Q: The target is a phosphoglycolate phosphatase from Bacteroidota, and the starting design is a 66-residue minibinder.

Target: MEHTLTKHYKAIIWDWNGTLLNDLEICIDAMNMMLHKRGYKLLEKQHYKEIFTFPVRDYYERAGFDFEKHDWETIALEFIRNYRDLIHKSLLHDRVNEVVSYFQTAGKRQFILSAMHQDFLVETISARLDPSKFEIIAGLGDHYAESKAGNAHILVDKTGLSKDRIVMIGDTIHDYEVAHETGIDCILVADGHQSKERLETTGTKVLNNLGELIDLFN

Starting design: METKKEVVERFVRALEKYFETGDLSDVKAFLAEFREENGEDATEEFVEQAYTSLFPGAVFEYLEKR

Co-folded model of the target and the binder:
């Protein structure tokens, strides 16, 4: 009884991009628009998941951009425009509503933590989910820290829970690093922006998709 | 003379023009001025922040805390 993950964890902190929001294809499409325009080889999904990294300039160099020929600042801003034009096509990952409802029925407190700006974050969530299912939705902006890690500390403090009762669910090594820095547990899902092989290097639990959470927590 | 809030508002207007028209001229002018006042490293961090947040408003908080 007390050994099930459902009984152990009291709070779930969700990442948005790549975890609940399936924005992988539009990120690849936005990048491929820029690569195609400049005559570079296009990214395929498998390769994208192998090279995506922070700082994102490194990811662009791995994708083939030559910043002696092209201005990084121009390319970065072009991506933002392309992404914002395409984001309406993105859907939630499969079984998101099922998993969120499972945790709600189990009495878990649920939060969203994102590097996305607060206004855009709330907009993209509200278009796809009932935001009242999340106790706090924390992006970057006026009321929160300037970084995802800073906001993780703020959220953990606001829960009033012992850190061992809180788990972060994300799709990147950065999510693991944020959780580790904050002192909370992390579960990663391989359905987002980084390959399973890369995620496994963290040593934390890696699932293939969100649906596996219900089996894991039971 | 320009407050940090006015700096961010100018950047937001430049980006809105770019989103609507495809014209980056005001954004490039902003970044050139920013680089002159703050240096190359700060400008690179500014652009990384704008990218990862997918919105310019978070850049204002970055400036406030640096």
């Amino acid at each position: 009884m007390e050994h099930t993950l459902t009984k152990h964890y009291k709070a779930i902190i969700w990442d948005w991009n790549g975890t609940l929001l399936n924005d992988l294809e539009i990120c690849i499409d936005a990048m491929n628009m820029m690569l195609h325009k400049r005559g570079y080889k296009l990214l395929e999904k498998q390769h994208y998941k192998e090279i995506f990294t922070f700082p994102v300039r490194d990811y662009y160099e791995r994708a083939g951009f030559d910043f002696e020929k092209h201005d990084w600042e121009t390319i970065a801003l072009e991506f933002i425009r392309n992404y914002r034009d395409l984001i309406h096509k993105s859907l939630l990952h499969d079984r998101v509503n099922e998993v969120v409802s499972y945790f709600q029925t189990a009495g878990k407190r649920q939060f969203i933590l994102s590097a996305m700006h607060q206004d855009f974050l709330v907009e993209t969530i509200s278009a796809r989910l009932d935001p009242s299912k999340f106790e706090i939705i924390a992006g970057l902006g006026d009321h929160y820290a300037e970084s995802k890690a800073g906001n993780a500390h703020i959220l953990v403090d606001k829960t009033g829970l012992s850190k061992d009762r809180i788990v972060m669910i994300g799709d990147t090594i950065h999510d693991y690093e944020v959780a580790h820095e904050t002192g909370i547990d992390c579960i990663l899902v391989a359905d987002g922006h980084q390959s399973k092989e890369r995620l496994e290097t963290t040593g934390t639990k890696v699932l293939n998709n969100l649906g596996e959470l219900i089996d894991l927590f039971n | 003379m320009e407050t940090k809030k006015e700096v961010v508002e100018r950047f937001v207007r430049a980006l809105e023009k770019y989103f609507e028209t495809g014209d980056l001229s005001d954004v490039k002018a902003f970044l050139a001025e920013f680089r002159e006042e703050n240096g190359e490293d700060a400008t690179e961090e500014f652009v990384e922040q704008a990218y990862t947040s997918l919105f310019p408003g978070a850049v204002f908080e970055y400036l406030e805390k640096r």

How does the binder sit?

A: Its first two helices lie against the target helix running from Trp72 to Arg84. Its third sets Tyr51 among hydrophobic target side chains, and the following loop and fourth helix reach target His117, Leu140 and Glu146. All structures and outcomes here are computed predictions, untested by experiment. Each mutant is made from, and compared with, the best design so far, called the template.

Q: What does Glu48→Ile do?

A: The predicted effect is negative. In the binder's third helix, Glu48 rests against target Pro55 and hydrogen-bonds to the backbone of target Val56. Isoleucine's side chain cannot make that bond and finds no lasting contact, which probably explains the loss.

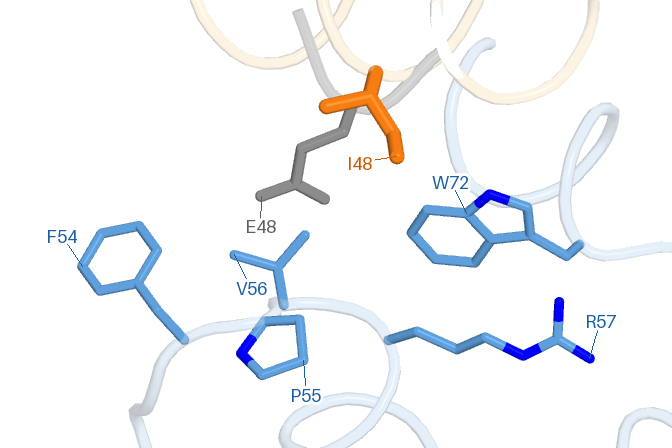
Glu48→Ile, with the old side chain in gray, the new one in orange, and target residues including Pro55 and Val56 in blue. Throughout, dashed lines are the polar contacts of just the one model drawn; the text follows the consensus of the predictions, so the two can differ.

Q: And Val8→Ser?

A: It is predicted to be harmless, with no gain either, so the template stays. Neither side chain at this first-helix position makes steady contact with the target.

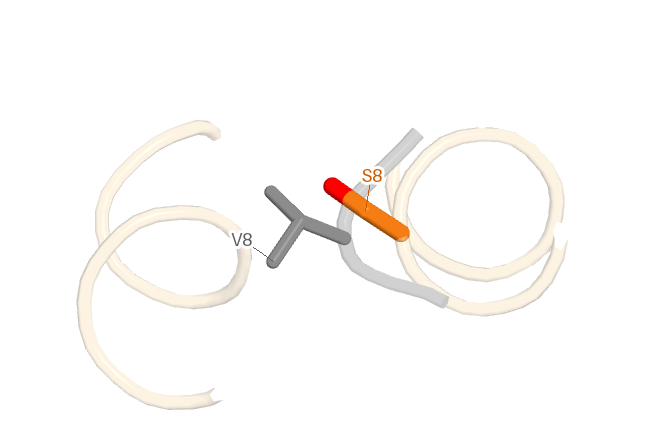
Val8→Ser, with no target residue near enough to draw.

Q: What about Glu44→Asn?

A: Predicted binding is about unchanged, and the edit is not kept. Both residues only graze target Arg57 from the third helix. Elsewhere, binder Glu40 no longer crowds the like-charged target Glu73, but some packing on target Glu78 and Glu146 goes, so the effects may cancel.

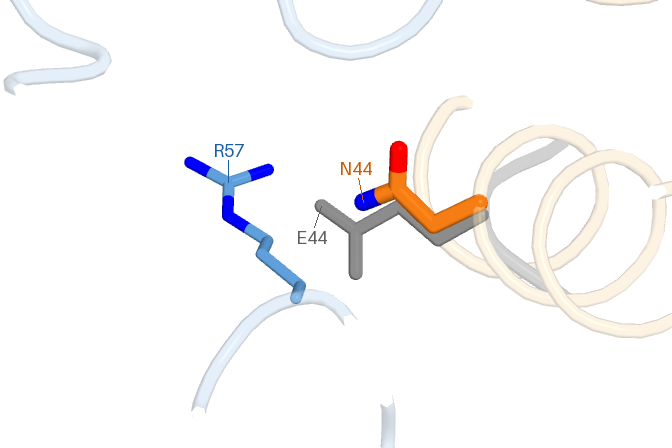
Glu44→Asn beside target Arg57.

Q: How does Tyr51→Phe fare?

A: It underperforms badly in silico. Binder Tyr51 nestles among target Val56, Tyr60, Ala76 and Phe79, hydrogen-bonding to Tyr60. Phenylalanine lacks only the hydroxyl, suggesting that this bond anchors the ring. The mutant cannot be placed reliably on the target, so its contacts are unknown.

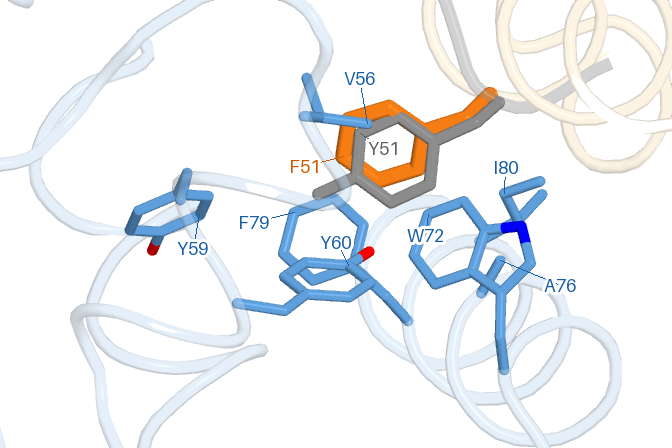
Tyr51→Phe among target residues including Val56, Tyr60, Ala76 and Phe79.

Q: What happens with Phe55→Gly?

A: Predicted binding is much stronger, and this mutant becomes the template. In the binder's loop, Phe55 leans on target Arg84 and His117, whereas glycine just brushes target Ile80 and Arg84. Binder Pro56 now meets target His117, and binder Phe60 meets target Gly141. Removing the ring and freeing the backbone may let these neighbours settle closer.

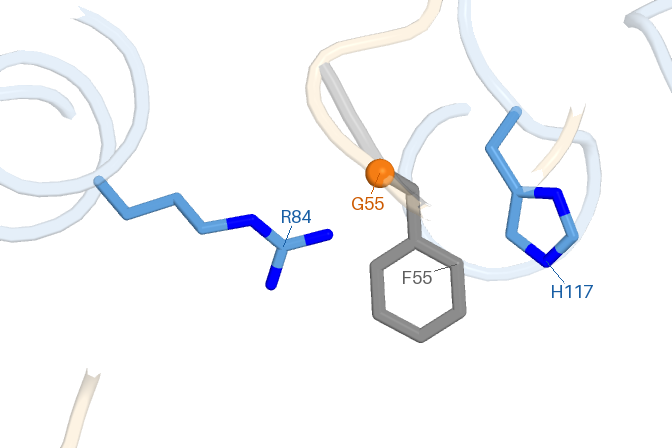
Phe55→Gly beside target Arg84 and His117.

Q: And Val12→Asp together with Glu61→Val?

A: The pair is predicted to be harmful. Binder position 12, in the first helix, has no steady target contact either way. In the fourth helix, Val61 scarcely reaches target Glu146, which Glu61 lay against; binder Glu64 takes up that contact, while binder Leu54 loses target Phe79. Aspartate might destabilize the binder's helix, but neither edit can be blamed alone.

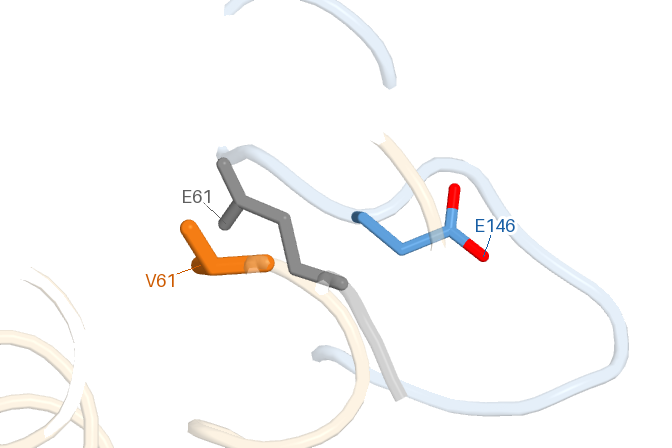
Glu61→Val beside target Glu146.

Q: What does Gln49→Tyr bring?

A: Predicted binding is weaker. Glutamine, in the third helix, hardly touches target Glu146, while tyrosine lies against target Leu140 and Glu146 and hydrogen-bonds to the latter's backbone. However, binder Leu54, Pro56 and Phe60 lose target Phe79, His117 and Gly141, respectively. The larger ring seems to gain its contacts at their expense.

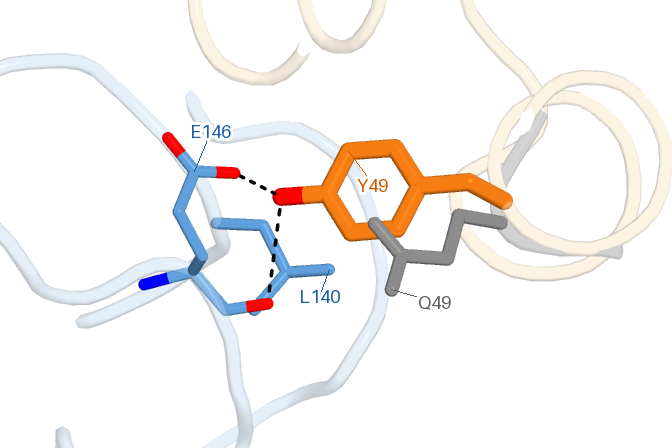
Gln49→Tyr beside target Leu140 and Glu146.

Q: How about Val59→Gly?

A: This mutant underperforms in silico. Neither residue holds a steady target contact, yet the binder shifts and its Leu54 leaves target Phe79. Glycine favors helices poorly and may loosen the fourth helix, where it sits.

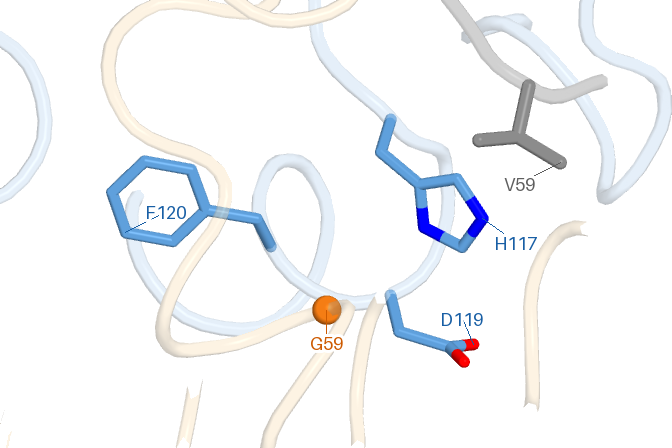
Val59→Gly, with the old binder laid onto the new pose, near target His117, Asp119 and Phe120.

Q: And Val7→Thr combined with Val59→Gly?

A: The predicted effect is negative. First-helix position 7 has no steady target contact before or after, and Gly59 only skims target Ala115. The binder shifts again: its Phe60 loses target Gly141, and its Glu61 moves from target Glu146 to Ser147. Since Val59→Gly underperforms alone, it may suffice to explain this.

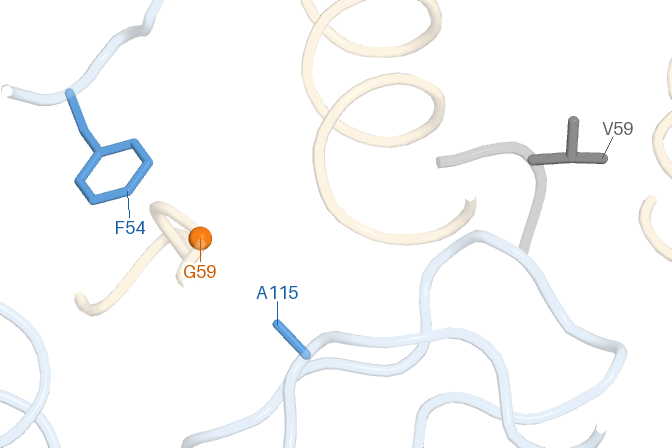
Val59→Gly in the double mutant, with the old binder laid onto the new pose, near target Phe54 and Ala115.

Q: What does Val27→Met do?

A: It is predicted to be harmful. Both side chains touch target Leu77 from the second helix, while the distant binder Phe60 loses target Gly141. The local contacts do not explain the result.

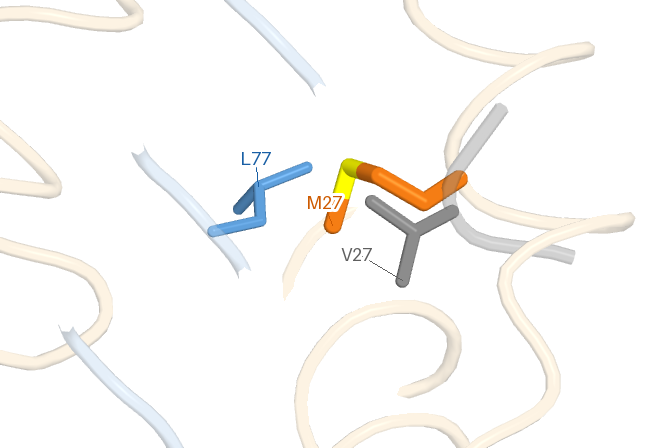
Val27→Met beside target Leu77.

Q: What about Glu61→Ser?

A: The predicted effect is neutral, so the template stays. Glutamate rests against target Glu146, whereas serine only brushes target Ala145 and Glu146. Losing packing may be offset by removing a negative charge near an acidic residue.

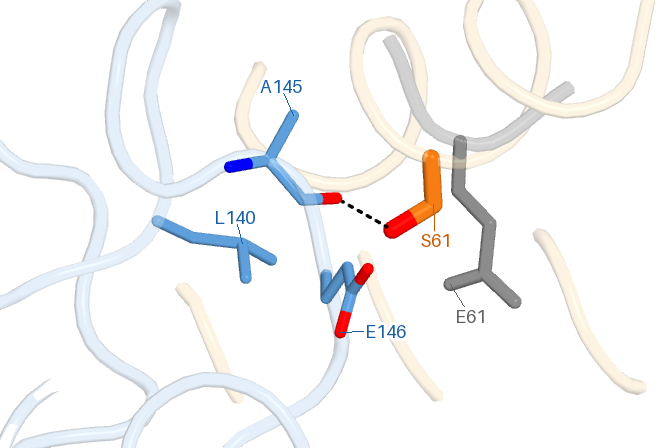
Glu61→Ser near target Leu140, Ala145 and Glu146.

Q: And Glu44→Lys?

A: It performs about like the template in silico and is not kept. In this template, binder Glu44 forms a salt bridge with target Arg57, and lysine puts a like charge there instead. That reversal being tolerated suggests the bridge contributes little, perhaps because water screens it.

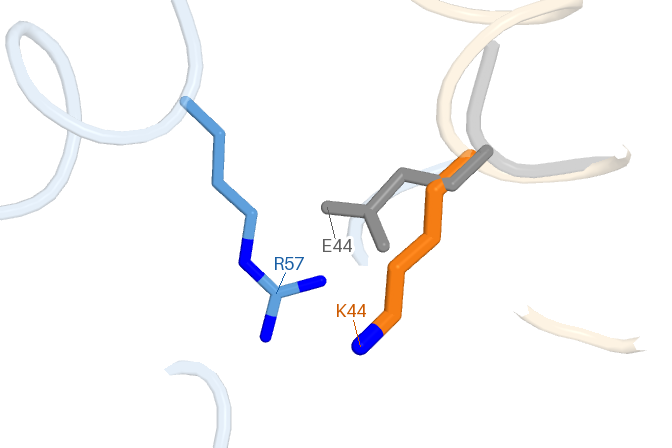
Glu44→Lys beside target Arg57.

Q: How do Phe19→Leu and Glu61→Val fare together?

A: They are predicted to be helpful, and both join Gly55 in the template. In the first helix, Leu19 keeps phenylalanine's contacts with target Ile80, Arg81 and Arg84, including the backbone hydrogen bond to Arg81. Binder Val61 reaches target Leu140 and Ala145 as well as Glu146, and binder Tyr18 gains a hydrogen bond to the backbone of target Leu77. Leucine may fit more easily, and valine may suit its nonpolar neighbours, but no mutant isolates either edit.

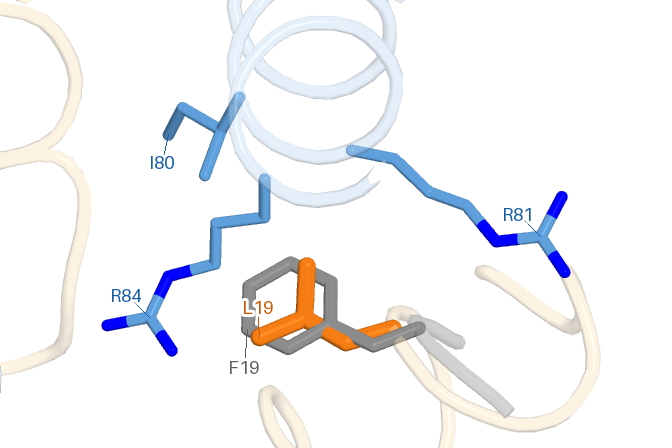
Phe19→Leu beside target Ile80, Arg81 and Arg84.

Q: What happens with Leu19→Tyr?

A: Predicted binding is far weaker. Tyrosine keeps leucine's target partners, and binder Tyr18 gains target Glu78, but binder Tyr51, Leu54 and Val61 lose target Trp72, Phe79 and Ala145, respectively. The longer, hydroxyl-bearing ring may disturb the fit across the interface.

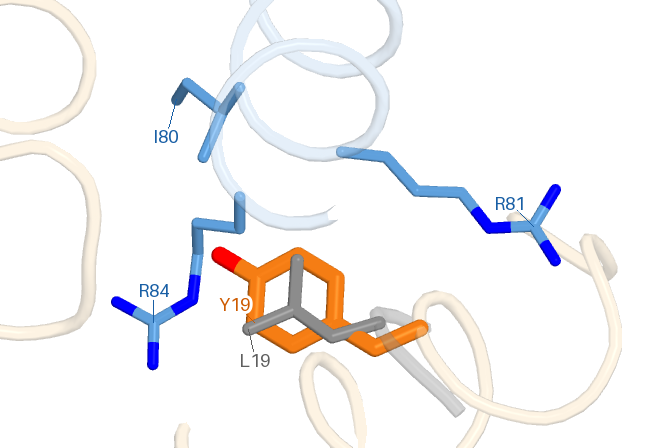
Leu19→Tyr beside target Ile80, Arg81 and Arg84.

Q: And Tyr51→Phe on this template?

A: The predicted effect is strongly negative. The ring stays against target Val56, Tyr60 and Phe79 and picks up Ile80, but loses Trp72, Ala76 and the hydrogen bond to Tyr60. The salt bridge from binder Lys28 to target Glu73 also goes, as does packing on target Met116 and Ala145. On both templates, the hydroxyl appears central to seating the binder.

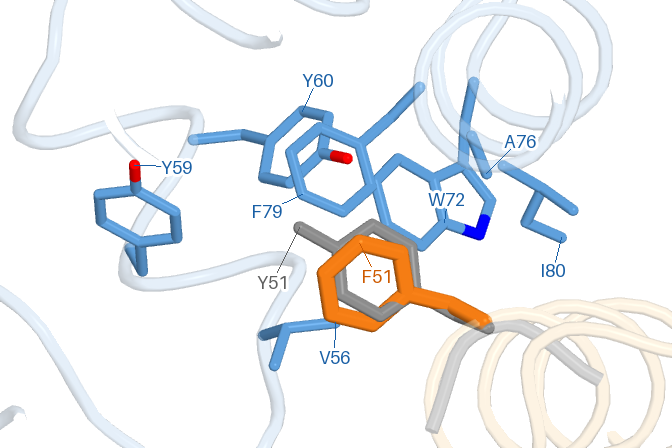
Tyr51→Phe among target residues including Tyr60, Trp72, Ala76 and Ile80.

Q: Which design comes out best?

A: The one carrying Phe19→Leu, Phe55→Gly and Glu61→Val, which far outperforms the start in silico and has a confidently predicted interface.

Final design: METKKEVVERFVRALEKYLETGDLSDVKAFLAEFREENGEDATEEFVEQAYTSLGPGAVFVYLEKR

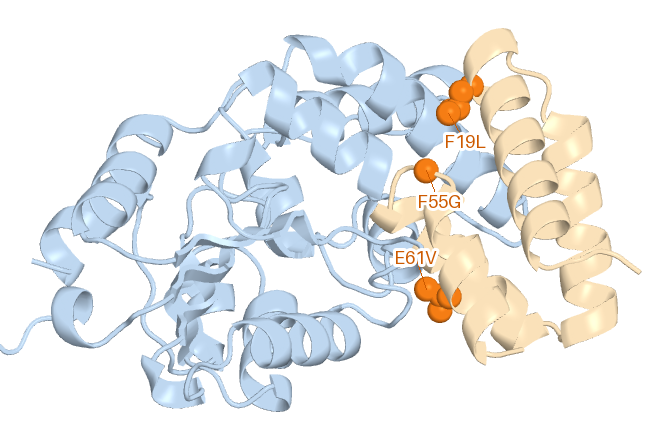
The final complex, with the target pale blue, the binder pale orange, and side chains that differ from the start as orange spheres.

Q: What does this target want from a binder?

A: The predictions favor tyrosine at binder position 51, its ring in the hydrophobic pocket and its hydroxyl reaching target Tyr60, and glutamate at 48 to bond with the backbone of target Val56. Binder Tyr18, Leu19, Leu24 and Val27 cover the target helix around Leu77 and Arg81, binder Leu54 meets target Phe79, Tyr83 and Phe120, and binder Lys28 and Arg35 pair with target Glu73, though of these only 19 and 27 are varied.

On the binder, the predictions also favor glycine at loop position 55 and, as a pair, aliphatic Leu19 and Val61, while charge at 44 matters little. They disfavor removing the hydroxyl at 51, isoleucine at 48, glycine within the helix at 59, and the added bulk of tyrosine at 19 or 49 or methionine at 27, which keeps or adds local contacts while others are lost.